Scientist: The target is a DUF3870 domain-containing protein, and the site is a mostly helical face bordered by strands. The binder is an antibody Fv.

Target sequence: MKRNKIFVSGYAKLPGGITATEVYTEIAMTAVLDRVTGKIYEIECTLVTNTAREYIKKLLAGRNIKDIDDMVKDIADNYFGIAKKAIIASLTNCYERYILITKSGNEDK

Starting Fv: VH: QVQLVQSGAEVKKPGASVKVSCKASGYTFTDHAMHWVRQAPGQGLEWMGYIDLEDDETKYAQNFQDRVTMTRDTSISTAYMELSRLRSDDTAVYYCARNRYPYEPPAGLEYWGQGTTVTVSS VL: DIVMSQSPSSLSASVGDRVTITCKSSQSIYDEGYGMNALAWYQQKPGKSPKLLIYWYAIRASGVPDRFSGSGSGTDFTLTISSLQPEDFATYYCQQWYDGSTFGQGTKLEIK

Predicted structure:
Amino acid sequence: MKRNKIFVSGYAKLPGGITATEVYTEIAMTAVLDRVTGKIYEIECTLVTNTAREYIKKLLAGRNIKDIDDMVKDIADNYFGIAKKAIIASLTNCYERYILITKSGNEDK
Amino acid sequence: QVQLVQSGAEVKKPGASVKVSCKASGYTFTDHAMHWVRQAPGQGLEWMGYIDLEDDETKYAQNFQDRVTMTRDTSISTAYMELSRLRSDDTAVYYCARNRYPYEPPAGLEYWGQGTTVTVSS
Amino acid sequence: DIVMSQSPSSLSASVGDRVTITCKSSQSIYDEGYGMNALAWYQQKPGKSPKLLIYWYAIRASGVPDRFSGSGSGTDFTLTISSLQPEDFATYYCQQWYDGSTFGQGTKLEIK
Repeated sequence: MKRNKIFVSGYAKLPGGITATEVYTEIAMTAVLDRVTGKIYEIECTLVTNTAREYIKKLLAGRNIKDIDDMVKDIADNYFGIAKKAIIASLTNCYERYILITKSGNEDK
Repeated sequence: QVQLVQSGAEVKKPGASVKVSCKASGYTFTDHAMHWVRQAPGQGLEWMGYIDLEDDETKYAQNFQDRVTMTRDTSISTAYMELSRLRSDDTAVYYCARNRYPYEPPAGLEYWGQGTTVTVSS
Repeated sequence: DIVMSQSPSSLSASVGDRVTITCKSSQSIYDEGYGMNALAWYQQKPGKSPKLLIYWYAIRASGVPDRFSGSGSGTDFTLTISSLQPEDFATYYCQQWYDGSTFGQGTKLEIK
């Protein structure tokens, strides 16, 4: 109760717009979030190179998962690697899971 | 900011084809799939299929598989739905629609065109 | 195709009422890859395009009032309007995104 840090993971399933039950991309976005405020304390993505992992970490850490639209825009505008789509989809999945997790907690009130 | 503007109403005879256009603006056209949904007068919503606007991949609902073709022209940010061998029960409003987030599988269609009325009558 | 069955087909209610609409799928629509149920809810008023209310079964779309909520699991899903407002009189649809897509037949909500 005093500590509201939670761990959330999100995954990418590409290509987008397809309702497929079989194929998953192996990119994970993992974050330590404040349950109440949505502050991102730590965030990391399973990218191959350290440069790519550190760039994403620096871009996102300290921000708020609730600001998903702004974070997605920043990645879309500034990340020009093969994994851009997977990074955006996995981050969006982190956001969606966060909303569902905190909605379940709020149902007790 | 996001807008989907569809072509005007059409009146067709049975056996003809209709091609409805959907011009997109306010976002990167190829980042999202385009879905098509129709609604017959007084009836519910019916999903027809989608096209992935980056690579042209399509998926059609079973009921339309052999009559529908979905295409796009990325140079003018326009998606198309063509329905052939029209019958009177194809009379409906036809909508284009897009999901919220780029590259994500659809979990809801947030942006909708205004609809295009297609009337099929003798 | 996955069949989406809504109930009731129609209902009458008064402003201020709590309203519950249910949607049942013919099979599980839980997407294991994303860890969420692939269900959306829409509101449609006569002559208008549908409006997304809820996606991923329980996430409210942008600009949708707090009185709208989604819940459920597996095959059984619920849209709840906690305190009905005059502008909520409309037809409501559920939609699955697990395998292709299909809509429920709709629920018409009328003012009493």

Colleague: All structures here are computed, and each effect reflects a prediction about the interface rather than a measurement. HC and LC mark the binder's heavy and light chain residues, numbered sequentially along each chain; unprefixed residues are the target's.

Scientist: What does HC H32Y do in CDR-H1?

Colleague: Computed binding is about the same, so the starting design remains the current lead. Neither ring keeps a lasting contact with the target.

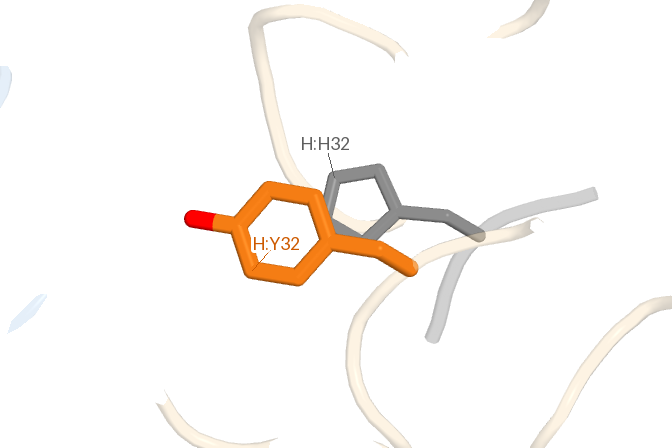
HC H32Y, old side chain gray and new orange, with no target residue (blue in other close-ups) near enough to draw. These views use one predicted model apiece and draw its polar contacts as dashes; only those that persist from model to model count as bonds in the text.

Scientist: And LC Y34K, in CDR-L1?

Colleague: Predicted affinity is higher, and this variant becomes the current lead. Tyrosine lies against K13 and hydrogen-bonds to its backbone. Lysine bonds to the Y11 backbone instead, keeping the contacts with N93 and R97. Its flexible amine may suit that strand, though the pose also shifts and the LC A58 backbone gains a bond to K103.

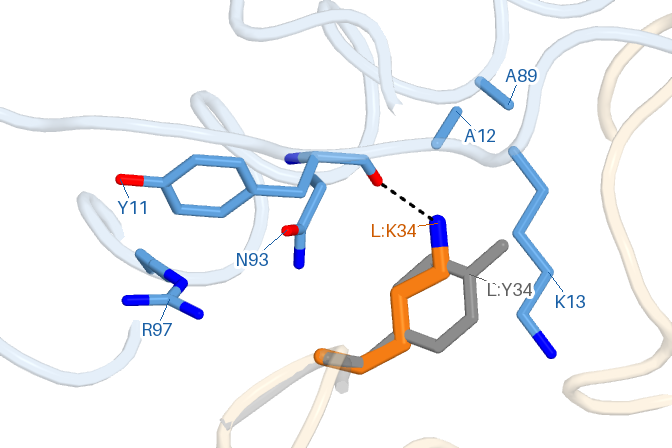
LC Y34K with target Y11, K13, N93 and R97.

Scientist: What about HC R100K with LC G33L?

Colleague: Computed binding goes up, and both swaps carry forward. In CDR-H3, HC K100 gives up arginine's salt bridge to D69. LC L33 keeps glycine's backbone bond to R97 and adds a side chain that nestles against Y11, A12, K13 and E26. That packing plausibly outweighs the lost bridge, but neither swap is tested alone.

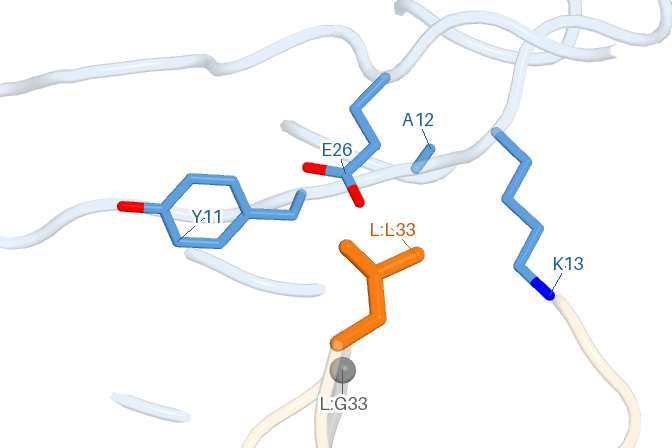
LC G33L with target Y11, A12, K13 and E26.

Scientist: How do HC Y103D and LC K34M fare together?

Colleague: Predicted affinity is far lower, so the current lead stays. HC Y103 rests on K84, K85 and I88, whereas aspartate meets A89 and brings its negative charge near E96. LC M34 lacks lysine's amine and loses the bonds to the Y11 and A89 backbones. Either change could be costly.

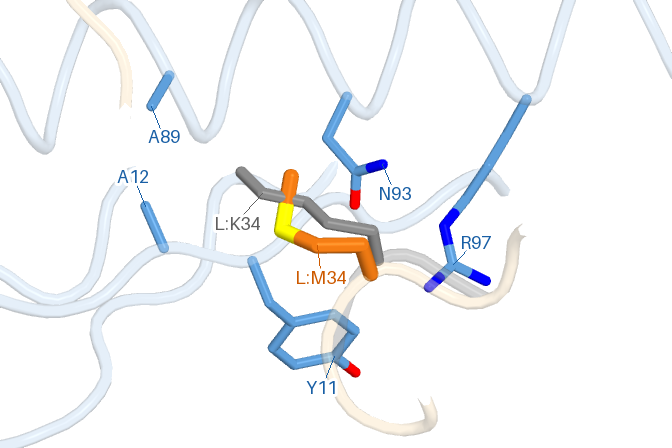
LC K34M with target Y11, A89, N93 and R97.

Scientist: And HC P102M with HC Y103I?

Colleague: Computed binding hardly moves, and the pair is not kept. HC M102 contacts I88 where proline contacts V72, while HC I103 only grazes K85. Methionine may partly replace the packing that tyrosine supplies.

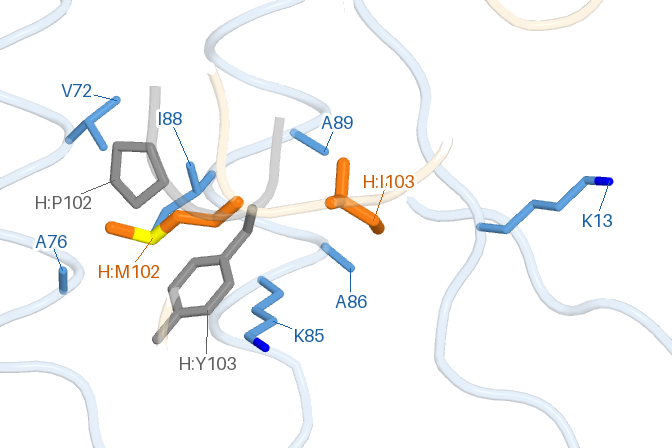
HC P102M and HC Y103I with target V72, K85 and I88.

Scientist: What happens with HC Y101K and LC K34Q?

Colleague: Computed binding goes down, leaving the current lead in place. HC K101 trades packing against I68 and T92 for contact with Y95 and salt bridges to D69 and D108. LC Q34 keeps the Y11 bond and adds one to N93, but loses A89. Salt bridges must compete with water, which may be why the new ones fail to compensate.

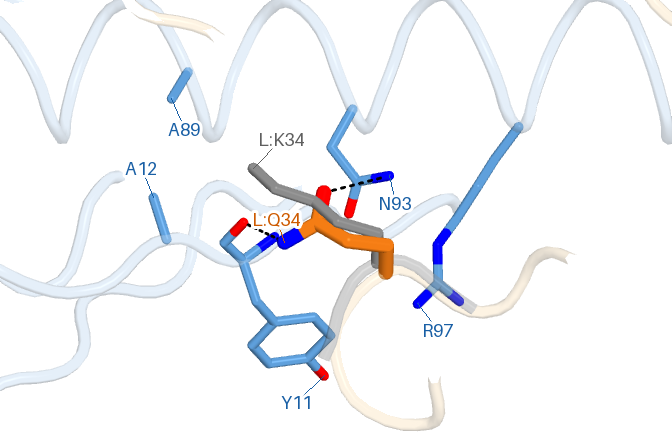
LC K34Q with target Y11, A89, N93 and R97.

Scientist: How about HC D31Y with LC R60L?

Colleague: This variant has higher predicted affinity and becomes the current lead. In CDR-H1, aspartate sits near the similarly charged D77; tyrosine hydrogen-bonds to it and leans on A76. In CDR-L2, arginine has no stable contact, while LC L60 touches N106 and pairs its backbone with those of G105 and E107 in the target's tail. Both relieving repulsion and engaging the tail could help.

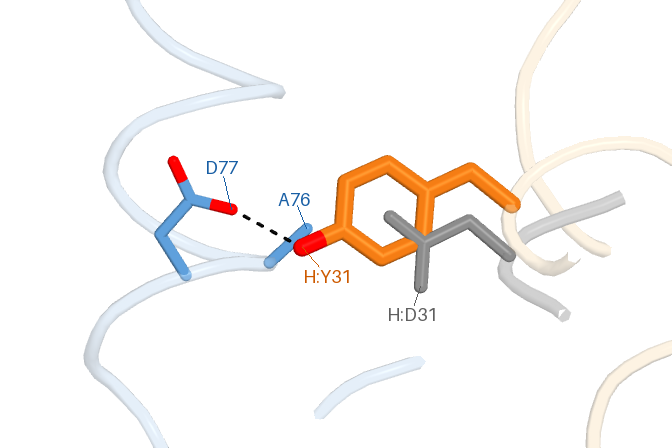
HC D31Y with target A76 and D77.

Scientist: What if HC P102M comes with LC Y57W?

Colleague: Computed binding goes up, and both join the current lead. Methionine extends proline's V72 contact to K73. In CDR-L2, tryptophan reaches L100, which tyrosine no longer holds at this stage. Larger nonpolar surfaces seem useful despite a lost backbone bond from LC L33 to R97, although the credit cannot be divided.

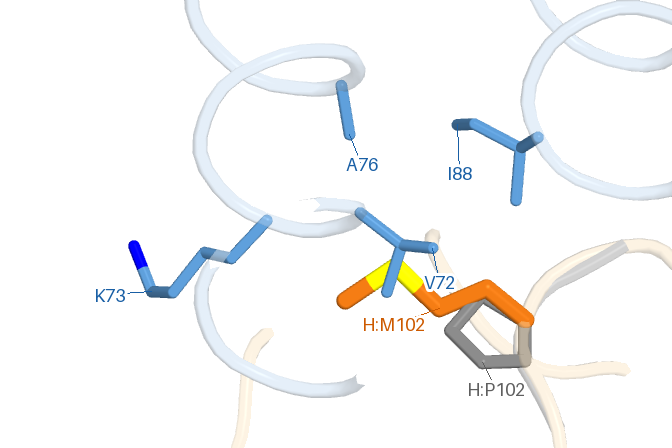
HC P102M with target V72, K73, A76 and I88.

Scientist: And HC Y103A with LC I59L?

Colleague: Predicted affinity is lower, so neither is kept. Alanine still touches K85 but loses I88 and both the packing and hydrogen bond with K84. LC L59 retains E96 and L100 and adds I99. Elsewhere, HC K100 and LC Y55 let go of E107. The missing ring is a plausible cause, but so is the loosened tail.

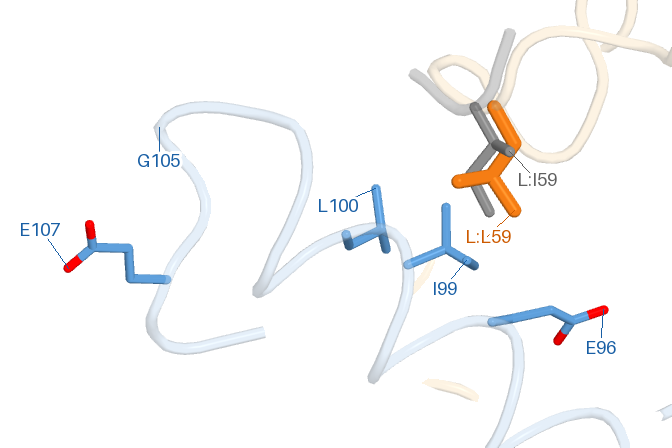
LC I59L with target E96, I99, L100 and E107.

Scientist: What comes of HC Y31V with LC S62K?

Colleague: Computed binding goes down, and the current lead stands. Valine loses tyrosine's hold on A76 and D77. LC S62 hydrogen-bonds to D108 and, through its backbone, to E107, whereas lysine merely brushes them. An opposite charge alone apparently does not secure that acidic stretch.

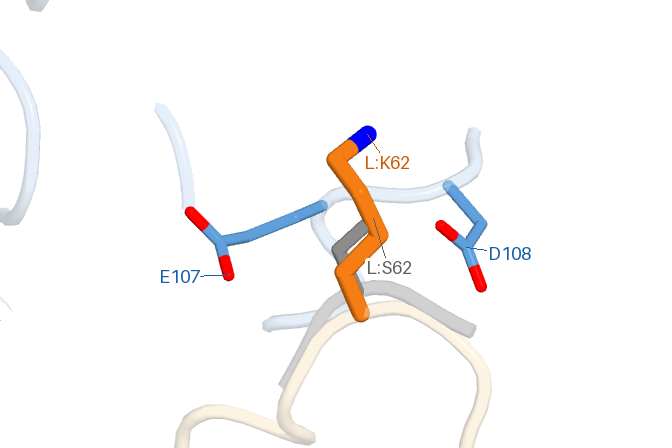
LC S62K with target E107 and D108.

Scientist: How does HC Y103N with LC R60L changed again, as LC L60H, compare?

Colleague: The pair has lower predicted affinity and is dropped. Asparagine gives up tyrosine's grip on K84, K85 and I88, only skimming I88, A89, T92 and E96. LC H60 preserves leucine's contacts with G105 and N106, so the HC swap is the likelier cause.

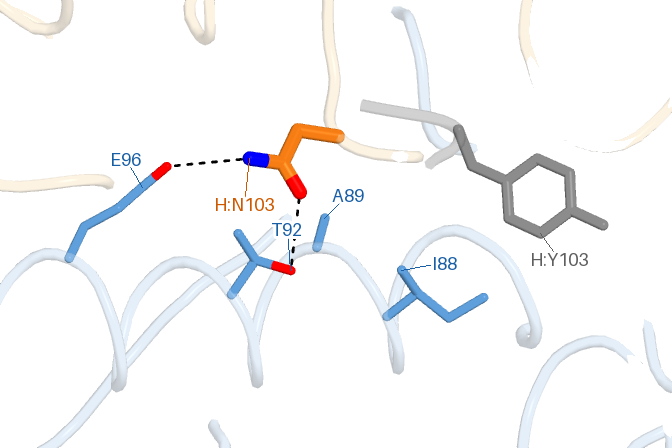
HC Y103N, with the old binder laid onto the new pose, beside target I88, A89, T92 and E96.

Scientist: What about HC D56G and HC Y101N?

Colleague: Predicted affinity is essentially unchanged, and the current lead stays. HC position 56, in CDR-H2, has no persistent contact either way. HC N101 replaces tyrosine's packing on T92, Y95 and E96, and its E107 bond, with a bond to E96. New contacts elsewhere, HC M102 with I88 and LC L33 with R97, may compensate.

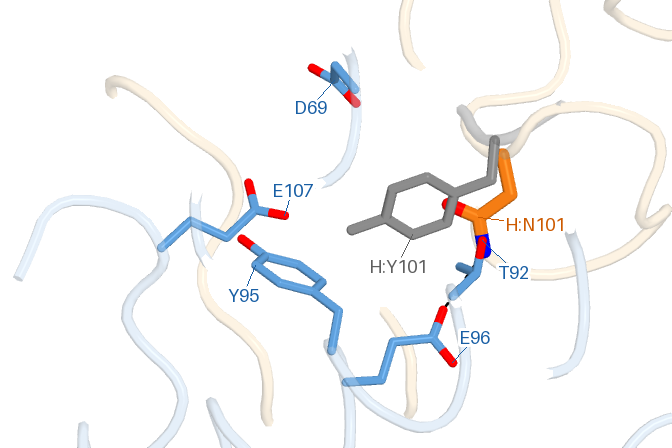
HC Y101N with target T92, Y95, E96 and E107.

Scientist: And HC T28V, in CDR-H1?

Colleague: Computed binding stays about level, so the swap is not adopted. Both side chains sit at the fringe, scarcely reaching K73.

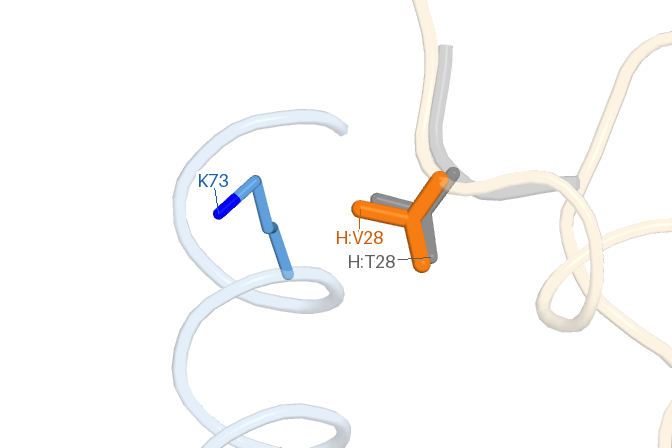
HC T28V with target K73.

Scientist: What does HC Y31D do?

Colleague: Predicted affinity is lower, so tyrosine stays. Aspartate forms a salt bridge with K73 but surrenders A76 and D77. This lone reversal isolates the position, suggesting that tyrosine's packing and hydrogen bond are worth more than that charge pair.

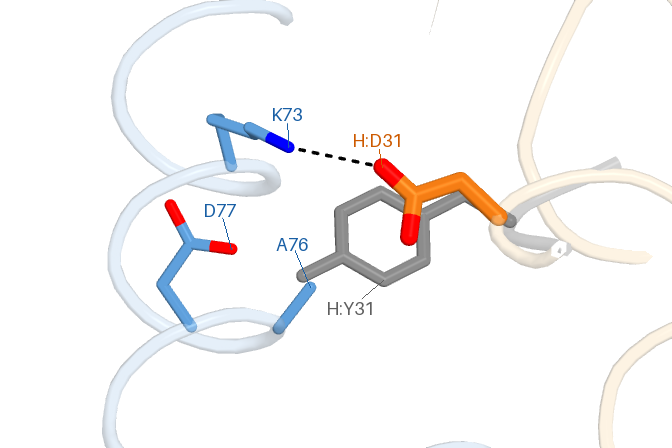
HC Y31D with target K73, A76 and D77.

Scientist: Which design is best overall?

Colleague: The one carrying HC D31Y, HC R100K, HC P102M, LC G33L, LC Y34K, LC Y57W and LC R60L. Its predicted affinity is far higher than the starting design's, and its interface is modelled with confidence.

Final Fv: VH: QVQLVQSGAEVKKPGASVKVSCKASGYTFTYHAMHWVRQAPGQGLEWMGYIDLEDDETKYAQNFQDRVTMTRDTSISTAYMELSRLRSDDTAVYYCARNKYMYEPPAGLEYWGQGTTVTVSS VL: DIVMSQSPSSLSASVGDRVTITCKSSQSIYDELKGMNALAWYQQKPGKSPKLLIYWWAILASGVPDRFSGSGSGTDFTLTISSLQPEDFATYYCQQWYDGSTFGQGTKLEIK

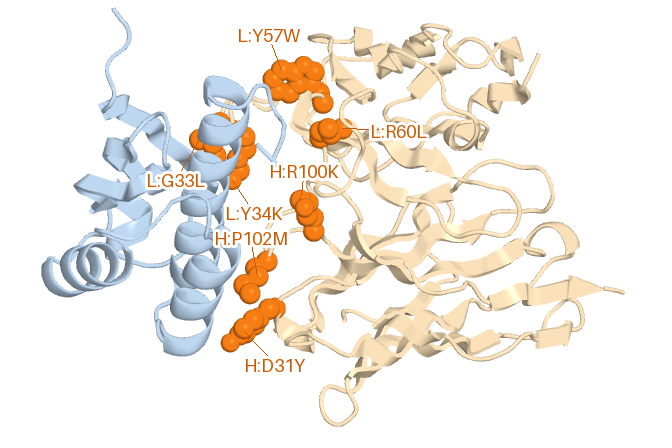
The final complex, target pale blue and binder pale orange, with side chains that differ from the start as orange spheres.

Scientist: So what does this target want from a binder?

Colleague: The predictions most directly favor tyrosine at HC 31, against A76 and D77, and lysine at LC 34, donating hydrogen bonds to the target's backbone. Paired swaps also support nonpolar bulk: LC L33 on the strands, HC M102 on V72 and K73, and LC W57 on L100. Around these, acidic HC D52, HC E54 and HC D55 meet K85, while LC Y55, LC L60 and LC S62 hydrogen-bond to the tail.

They also favor keeping a large side chain such as tyrosine at HC 103. Variants with aspartate, alanine or asparagine there all lose computed binding, while the isoleucine variant holds level, though each includes a second swap. HC 28, HC 32 and HC 56 appear to offer little. Finally, the predictions argue against acid at HC 31, and against sacrificing fitted packing or backbone hydrogen bonds merely to pair charges.